Recognition of an acidic, aromatic loop surface on flavodoxin

The site on bacterial flavodoxin posed a mixed chemical problem. Its loops displayed aromatic rings among carboxylates and backbone polar groups, so a partner had to cover nonpolar surface while replacing hydrogen bonds to water. All structures and binding outcomes described here were computed, and none was an experimental observation.

Target sequence: MESIGIFYGSNIGNTEDVATKVKNVLKAEIFNISDVKKEQMSNYDFLIFASSTWGTGELSDDWEEHLQKLDELDLNHKYVGFIGLGDQYSYGDTFCDALSIIYNRIKDKGIKLIGQWPTEGYDHEESESILDGKFLGLVIDEDNQDELTDERINKWVLQVRDELKSH

Starting 66-residue minibinder: QLPFERYPEPELRRIYSDPGATPEERAEAEREMREQARQALERAIAKIGVENFSPSKRAAYEALQQ

Modelled complex:
């Protein structure tokens, strides 16, 4: 079974809470990006990066401060997935854009992206985190659709488990 | 911790919370935070109306009316 690490960045809000729910279902280990060293991160077969989006499409404070850790990681042949939190009504034109910032930093490092997620069921206006018609990862809107969070997490976990088996 | 603190650009919250900020810088940052939060919530109002806000979004909205 692949070792799974979830690396989240958050100073406020629900990102740790959502990431913890995913960790419990996946039986993953979880770290704040500010508290983990790159050597610890490289021990995992499947790395999940979790971030909320702030302002006009910016990273959380933890991710902004620690994004450079990803530059030094050897991610060749690693599986990578994403969890994004956003507010589709207040920030519908930058919805979950933080995921694209992280993805673009690592996309050329030999990663195997898994867990892309359908855009159906969201009422955003624009997102830079859509690749080939799907979100880069799991998208959660605790501000407007919190009743769907548990269902979305459970479905996504089943999906990524199946994708891992196919490799 | 302000109920609306997640809406403005993170730089403003960083300035507001900086122990080295002058009182004038902190006050200016708070004014800008309130304006950005108001604009974000007005976009949500236009889409779904105040009556459909979550409890947390309503708390932020009410704090801005003060």
């Amino acid at each position: 079974m692949e070792s799974i690490g979830i690396f989240y960045g958050s100073n406020i809000g629900n990102t740790e809470d959502v990431a913890t729910k995913v960790k419990n279902v996946l039986k993953a280990e979880i770290f704040n990006i500010s508290d983990v060293k790159k050597e610890q991160m490289s021990n995992y077969d499947f790395l999940i990066f979790a971030s909320s989006t702030w302002g006009t499409g910016e990273l959380s404070d933890d991710w902004e401060e620690h994004l450079q850790k990803l530059d030094e990681l050897d991610l060749n042949h690693k599986y990578v997935g994403f969890i994004g939190l956003g507010d589709q009504y207040s920030y519908g034109d930058t919805f979950c854009d933080a995921l694209s910032i992280i993805y673009n930093r690592i996309k050329d490092k030999g990663i195997k992206l898994i867990g892309q997620w359908p855009t159906e069921g969201y009422d955003h206006e624009e997102s830079e985190s859509i690749l080939d018609g799907k979100f880069l990862g799991l998208v959660i809107d605790e501000d407007n659709q919190d009743e769907l969070t548990d269902e979305r997490i459970n479905k996504w976990v089943l999906q990524v488990r199946d994708e891992l088996k196919s490799h | 911790q302000l109920p609306f603190e997640r809406y403005p650009e993170p730089e403003l919250r960083r300035i507001y919370s900086d122990p080295g900020a002058t009182p004038e810088e902190r006050a200016e940052a708070e004014r800008e935070m309130r304006e950005q939060a108001r604009q974000a919530l007005e976009r949500a109002i236009a889409k779904i109306g105040v009556e459909n806000f979550s409890p947390s979004k309503r708390a932020a909205y009410e704090a801005l009316q003060q």

Each trial altered the baseline, meaning the best design up to that point. Substitutions were always in the binder.

Trial 1. R6T replaced a loop arginine that lay against target Trp54 and paired with Asp143, while I48N replaced a helix 2 isoleucine resting on target Tyr89. The model suggested that the pair hindered recognition. No reliable pose emerged, and the loss of either aromatic contact or the salt bridge may have contributed.

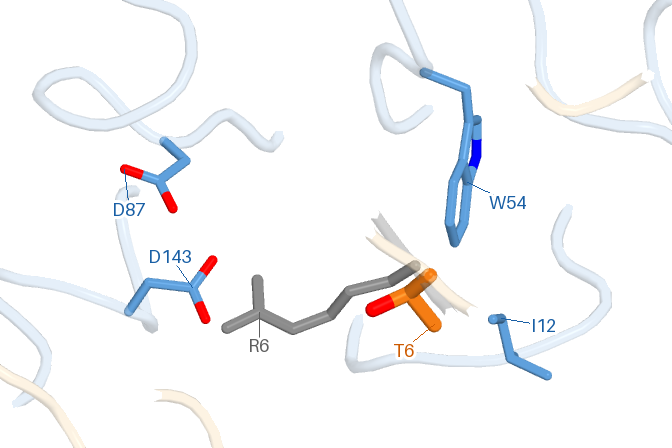
R6T overlaid on the earlier pose near target Trp54 and Asp143, with the old side chain gray, the new one orange and target residues blue. These views use one predicted model apiece and draw its polar contacts as dashes; a bond that most other predictions lack is treated as absent in the text.

Trial 2. Q36I, A40Q and K47R altered helix 2, where Gln36 grazed target Tyr91, Ala40 met Ser90 and Tyr91, and Lys47 reached Tyr89 and Glu125. S54I replaced a loop serine bonded to the backbone of target Asp143. With these swapped in, the design ended up a weaker predicted binder. Its placement was uncertain, and no single cause could be identified.

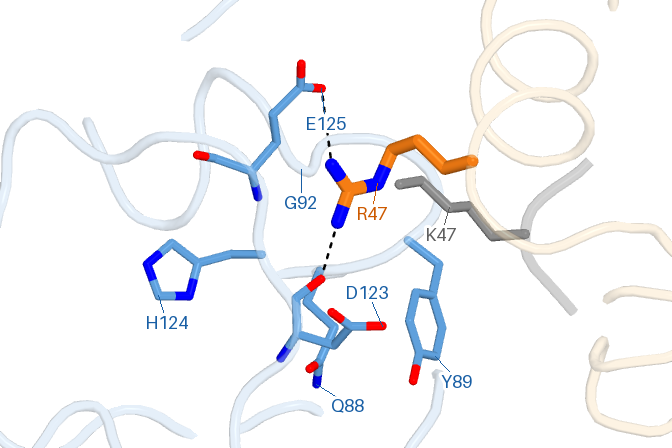
K47R near target Tyr89 and Glu125.

Trial 3. I48K alone changed the isoleucine lying against target Tyr89. If it went ahead, the baseline was expected to remain the better binder. The variant could not be placed reliably, but a flexible, charged chain plausibly covered the ring less well than a branched hydrocarbon.

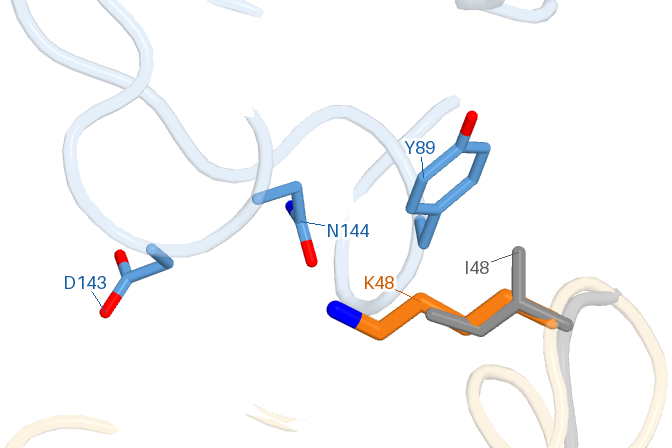
I48K overlaid on the earlier pose near target Tyr89, Asp143 and Asn144.

Trial 4. P8L replaced a loop proline that brushed target Gly55 and Tyr91, and I48L reshaped the side chain on target Tyr89. The model suggested poorer recognition and gave no dependable pose. Leucine preserved hydrophobicity at position 48, so its shape or the altered loop may have been responsible.

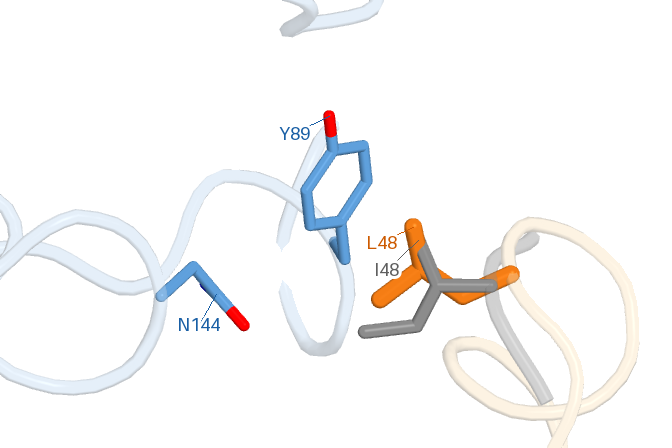
I48L beside target Tyr89 and Asn144.

Trial 5. R43L and A44R changed helix 2, where Arg43 bonded to the backbone of target Ser90 and Ala44 sat against Tyr89 and Ser90. The swap produced a weaker predicted binder, leaving the starting design as the baseline. The pose was unresolved, although leucine could not supply arginine's hydrogen bond, and Arg44 may have crowded the target loop.

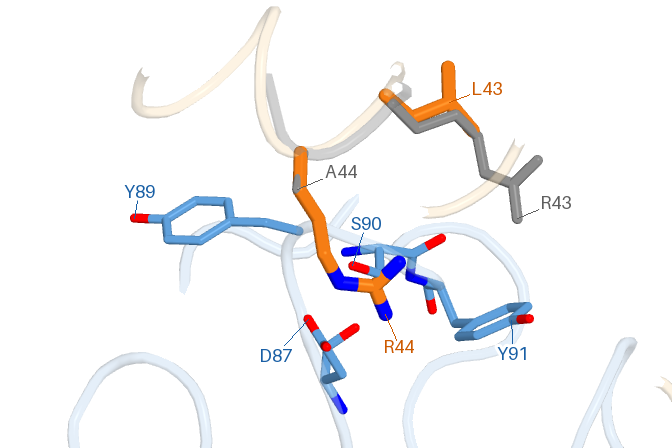
A44R and R43L overlaid on the earlier pose near target Tyr89 and Ser90.

Trial 6. E5Y and R6Q changed the N-terminal loop, where Glu5 touched target Ile12 and Arg6 engaged Trp54 and Asp143. K47H replaced the lysine at target Tyr89 and Glu125, and K57Q a helix 3 lysine bonded to target Asp87 and Ser90. With these in place, the baseline was predicted to be outperformed, and all four were carried forward. His47 retained the Tyr89 contact, and Gln57 hydrogen-bonded to target Asp87 and Asn144. Tyr5 had no steady partner and Gln6 made only glancing contacts, but binder Tyr7 and Pro8 now met Trp54. The original salt bridges were apparently dispensable in this combination, though no substitution could be credited alone.

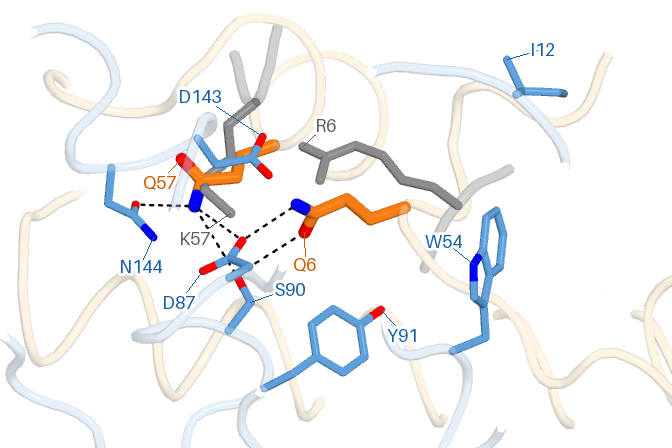
R6Q and K57Q among target Trp54, Asp87, Asp143 and Asn144.

Trial 7. P8A replaced the loop proline that now leaned on target Trp54. The model suggested greatly enhanced recognition, and the variant became the baseline. Ala8 itself only skimmed target Gly55 and Glu58, but the pose shifted. Binder Tyr5 and Gln6 took over from Tyr7 against Trp54, and Tyr5 hydrogen-bonded to target Asp61. Removing proline's backbone constraint probably let its neighbors settle more favorably.

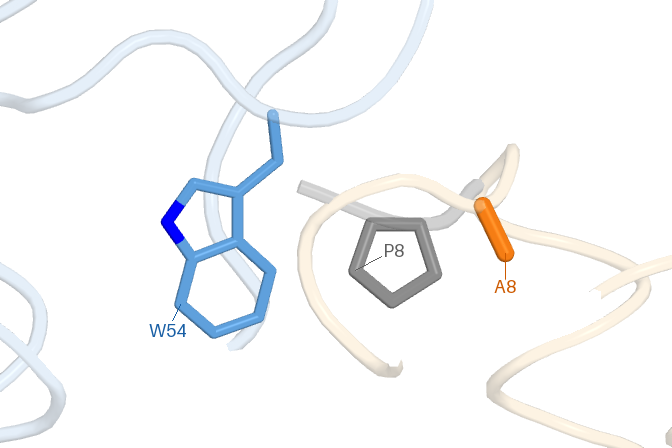
P8A beside target Trp54.

Trial 8. E9D shortened a loop carboxylate lying near the like charge of target Glu58. With aspartate swapped in, the design ended up a far weaker predicted binder. Asp9 hydrogen-bonded to the side chain and backbone of target Thr56, but remained near Glu58. Binder Gln6 lost its backbone bond to target Gly55, and Arg43 its close fit against Ser90, so the new bonds may have come at the expense of the surrounding geometry.

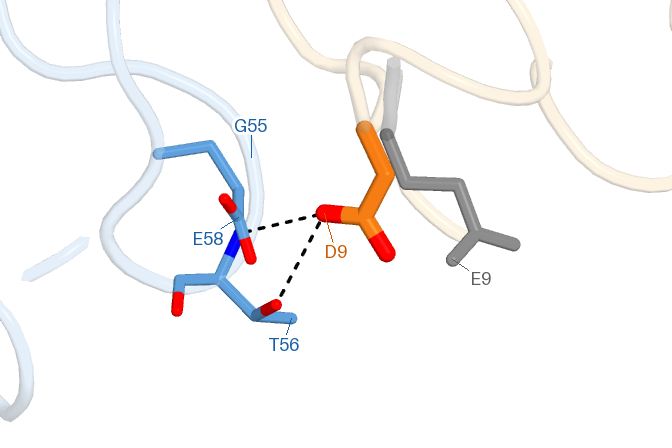
E9D near target Gly55, Thr56 and Glu58.

Trial 9. Y7W enlarged the loop residue on target Tyr91, and R13K replaced a helix 1 arginine that engaged target Trp54, Asp61 and the Leu59 backbone. Had they gone ahead, the baseline was expected to bind far better. Trp7 reached Trp54 and Gly55, while binder Tyr5 lost Trp54 and Asp61, and Lys13 kept only the salt bridge. Competition from the larger ring, or loss of the broad guanidinium group, could have explained the decline.

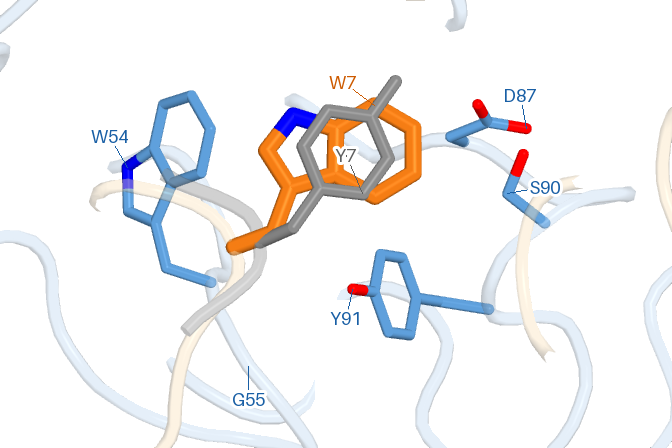
Y7W among target Trp54, Gly55 and Tyr91.

Trial 10. E9D again shortened the carboxylate near target Glu58, now alongside P10R, which replaced a helix 1 proline resting on that same residue. The model suggested much better recognition, and both were retained. Asp9 bonded to target Thr56, while Arg10 formed a salt bridge with Glu64 and used its backbone to bond to Glu58. Binder Arg13 also paired with Glu58, and Gln36 bonded to target Thr56 and Tyr91. Because E9D alone had been unfavorable, the reversal pointed to Arg10, whose charge probably suited this acidic patch.

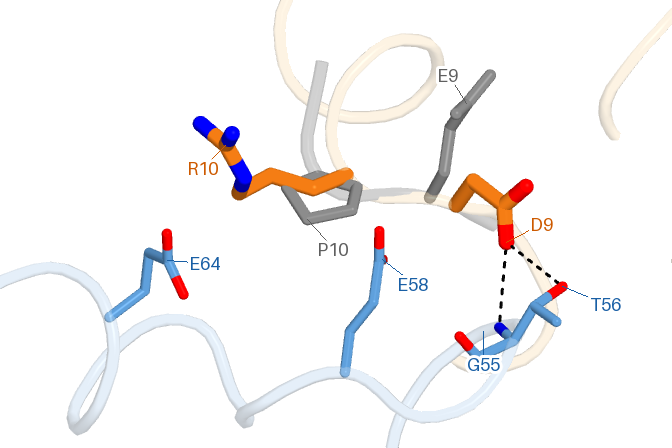
E9D and P10R near target Thr56, Glu58 and Glu64.

Trial 11. Y5F removed the hydroxyl of a residue engaging target Trp54 and Asp61, and R10G removed the partner of target Glu64. A40P and A44T replaced alanines facing the target's Tyr89 to Tyr91 loop. The resulting binder was predicted to be far weaker. Phe5 kept Trp54 but lost Asp61, and Gly10 lost Glu64. Pro40 preserved its contacts and Thr44 bonded to Ser90, which apparently could not offset the losses or possible helix distortion.

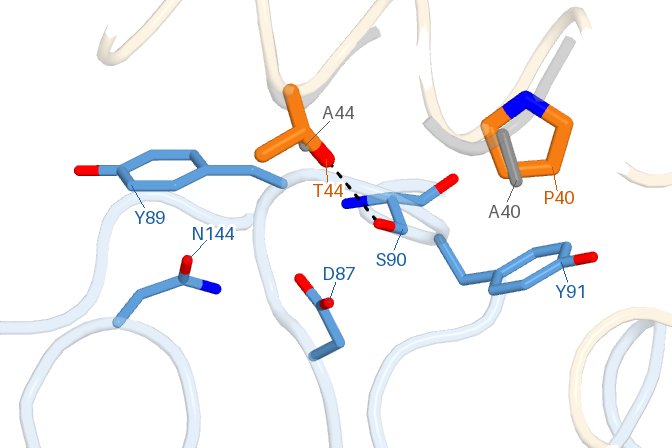
A44T and A40P facing target Tyr89, Ser90 and Tyr91.

Trial 12. D9Y replaced the aspartate bonded to target Thr56, and R13W the arginine spanning target Trp54, Glu58 and Asp61. If they went ahead, the baseline was expected to be much the better binder. Tyr9 rested on Thr56 and Trp13 on Trp54, without the former hydrogen bonds and salt bridges. Aromatic bulk seemed a poor exchange for polar complementarity.

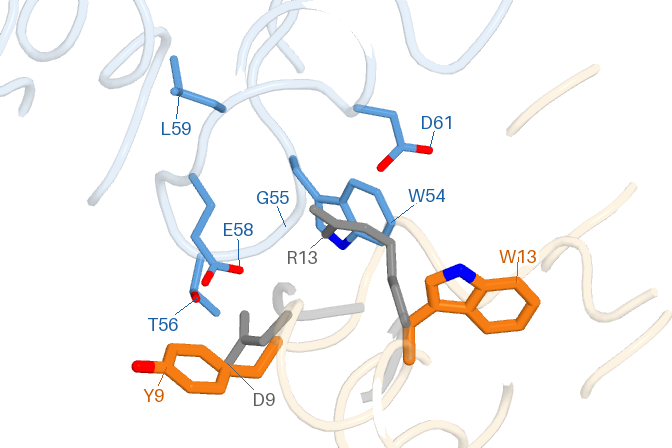
R13W and D9Y near target Trp54, Thr56, Glu58 and Asp61.

Trial 13. Q36Y and A40L changed residues contacting target Thr56, Ser90 and Tyr91. In helix 3, S56Y replaced a serine grazing target Asp143, and Q57Y the glutamine bonded to target Asp87 and Asn144. The model suggested severely hindered recognition. No trustworthy pose resulted, possibly because the larger side chains prevented close approach.

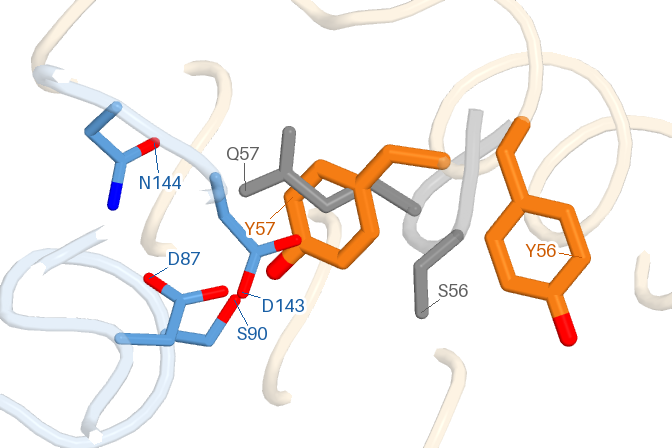
Q57Y and S56Y overlaid on the earlier pose near target Asp87, Asp143 and Asn144.

Trial 14. R43G removed the helix 2 side chain bonded to the backbone of target Ser90. With glycine swapped in, predicted binding ended up far weaker. Gly43 merely brushed target Tyr89, and distant binder Tyr5 lost Trp54 and Asp61. The arginine probably helped hold the overall orientation, although glycine may also have loosened the helix.

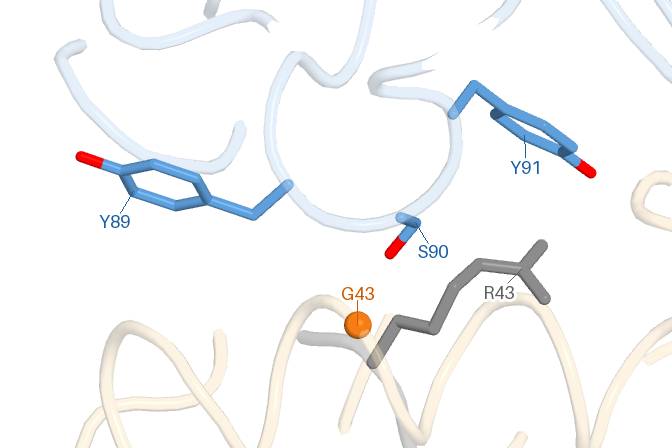
R43G near target Tyr89, Ser90 and Tyr91.

Trial 15. Q6R replaced the glutamine engaging target Ile12, Trp54 and Gly55. Q36E, A40R and H47K changed helix 2 residues that together contacted target Thr56 and Tyr89 to Tyr91. Had these been adopted, the baseline was predicted to remain far superior. Arg6 and Lys47 formed salt bridges with target Asp143 and Asp123, respectively, and Arg40 bonded to Gly55 and Thr56. However, Glu36 had no stable partner, and binder Tyr5 and Arg13 left Trp54. Additional charge pairing apparently did not compensate.

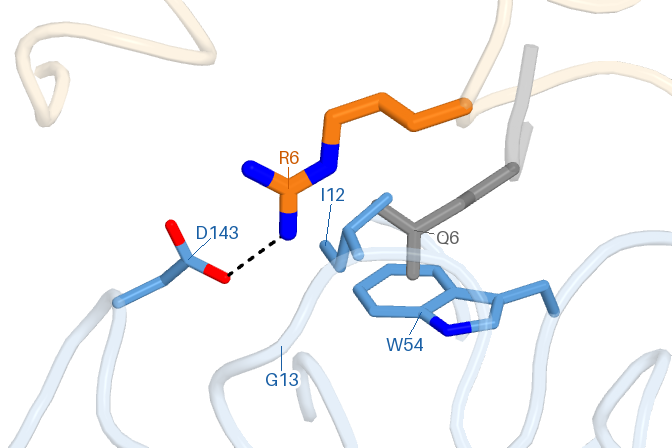
Q6R near target Ile12, Trp54 and Asp143.

Trial 16. Q36E and A40Y changed the helix 2 contacts with target Thr56, Ser90 and Tyr91, while H47F and I48K changed those with Tyr89. The model suggested greatly impaired recognition, and the baseline stood. With no reliable pose, the cause remained open, though crowding at position 40 and misplaced charges were plausible.

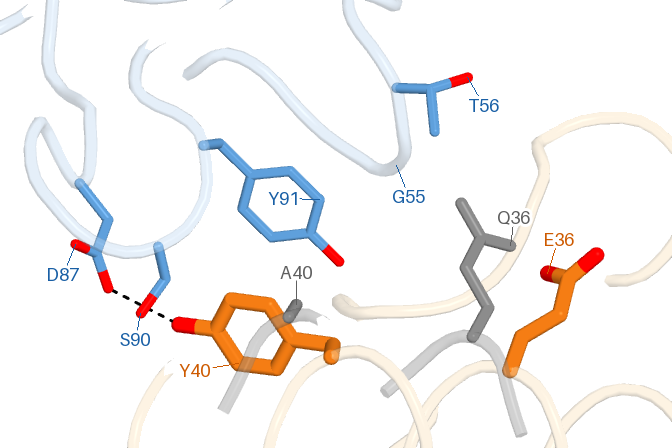
A40Y and Q36E near target Thr56, Ser90 and Tyr91.

The best design was that of trial 10, which carried E5Y, R6Q, P8A, E9D, P10R, K47H and K57Q. It had a confidently modelled interface and was predicted to bind far better than the starting design.

Final sequence: QLPFYQYADRELRRIYSDPGATPEERAEAEREMREQARQALERAIAHIGVENFSPSQRAAYEALQQ

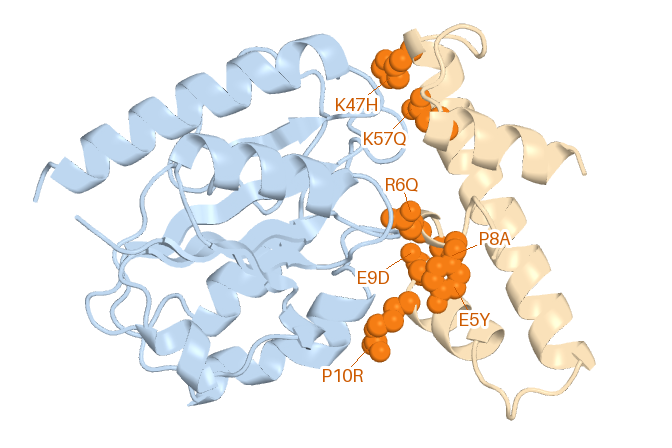
The final complex, with the target pale blue, the binder pale orange and side chains that differ from the start as orange spheres.

Overall, the predictions favored a binder that surrounded target Trp54 with side chains also capable of polar bonds, namely Tyr5, Gln6 and Arg13, with alanine preferred to proline at position 8. Arginines at 10 and 13 complemented target Glu58, Asp61 and Glu64, while Asp9, bonded to Thr56, was favored only alongside Arg10. Along the target's Tyr89 to Tyr91 loop, the preferred design kept Tyr7, small residues at 40 and 44, hydrogen-bonding Gln36 and Arg43, and His47 and Ile48 against the Tyr89 ring. Polar Ser54 and Gln57 served target Asp87, Asp143 and Asn144. The predictions disfavored lysine at 48 and glycine at 43 and, on the less direct evidence of combined substitutions, bulk at 40 or 44, aromatic replacement of polar contacts, and salt bridges gained at the expense of contact with Trp54.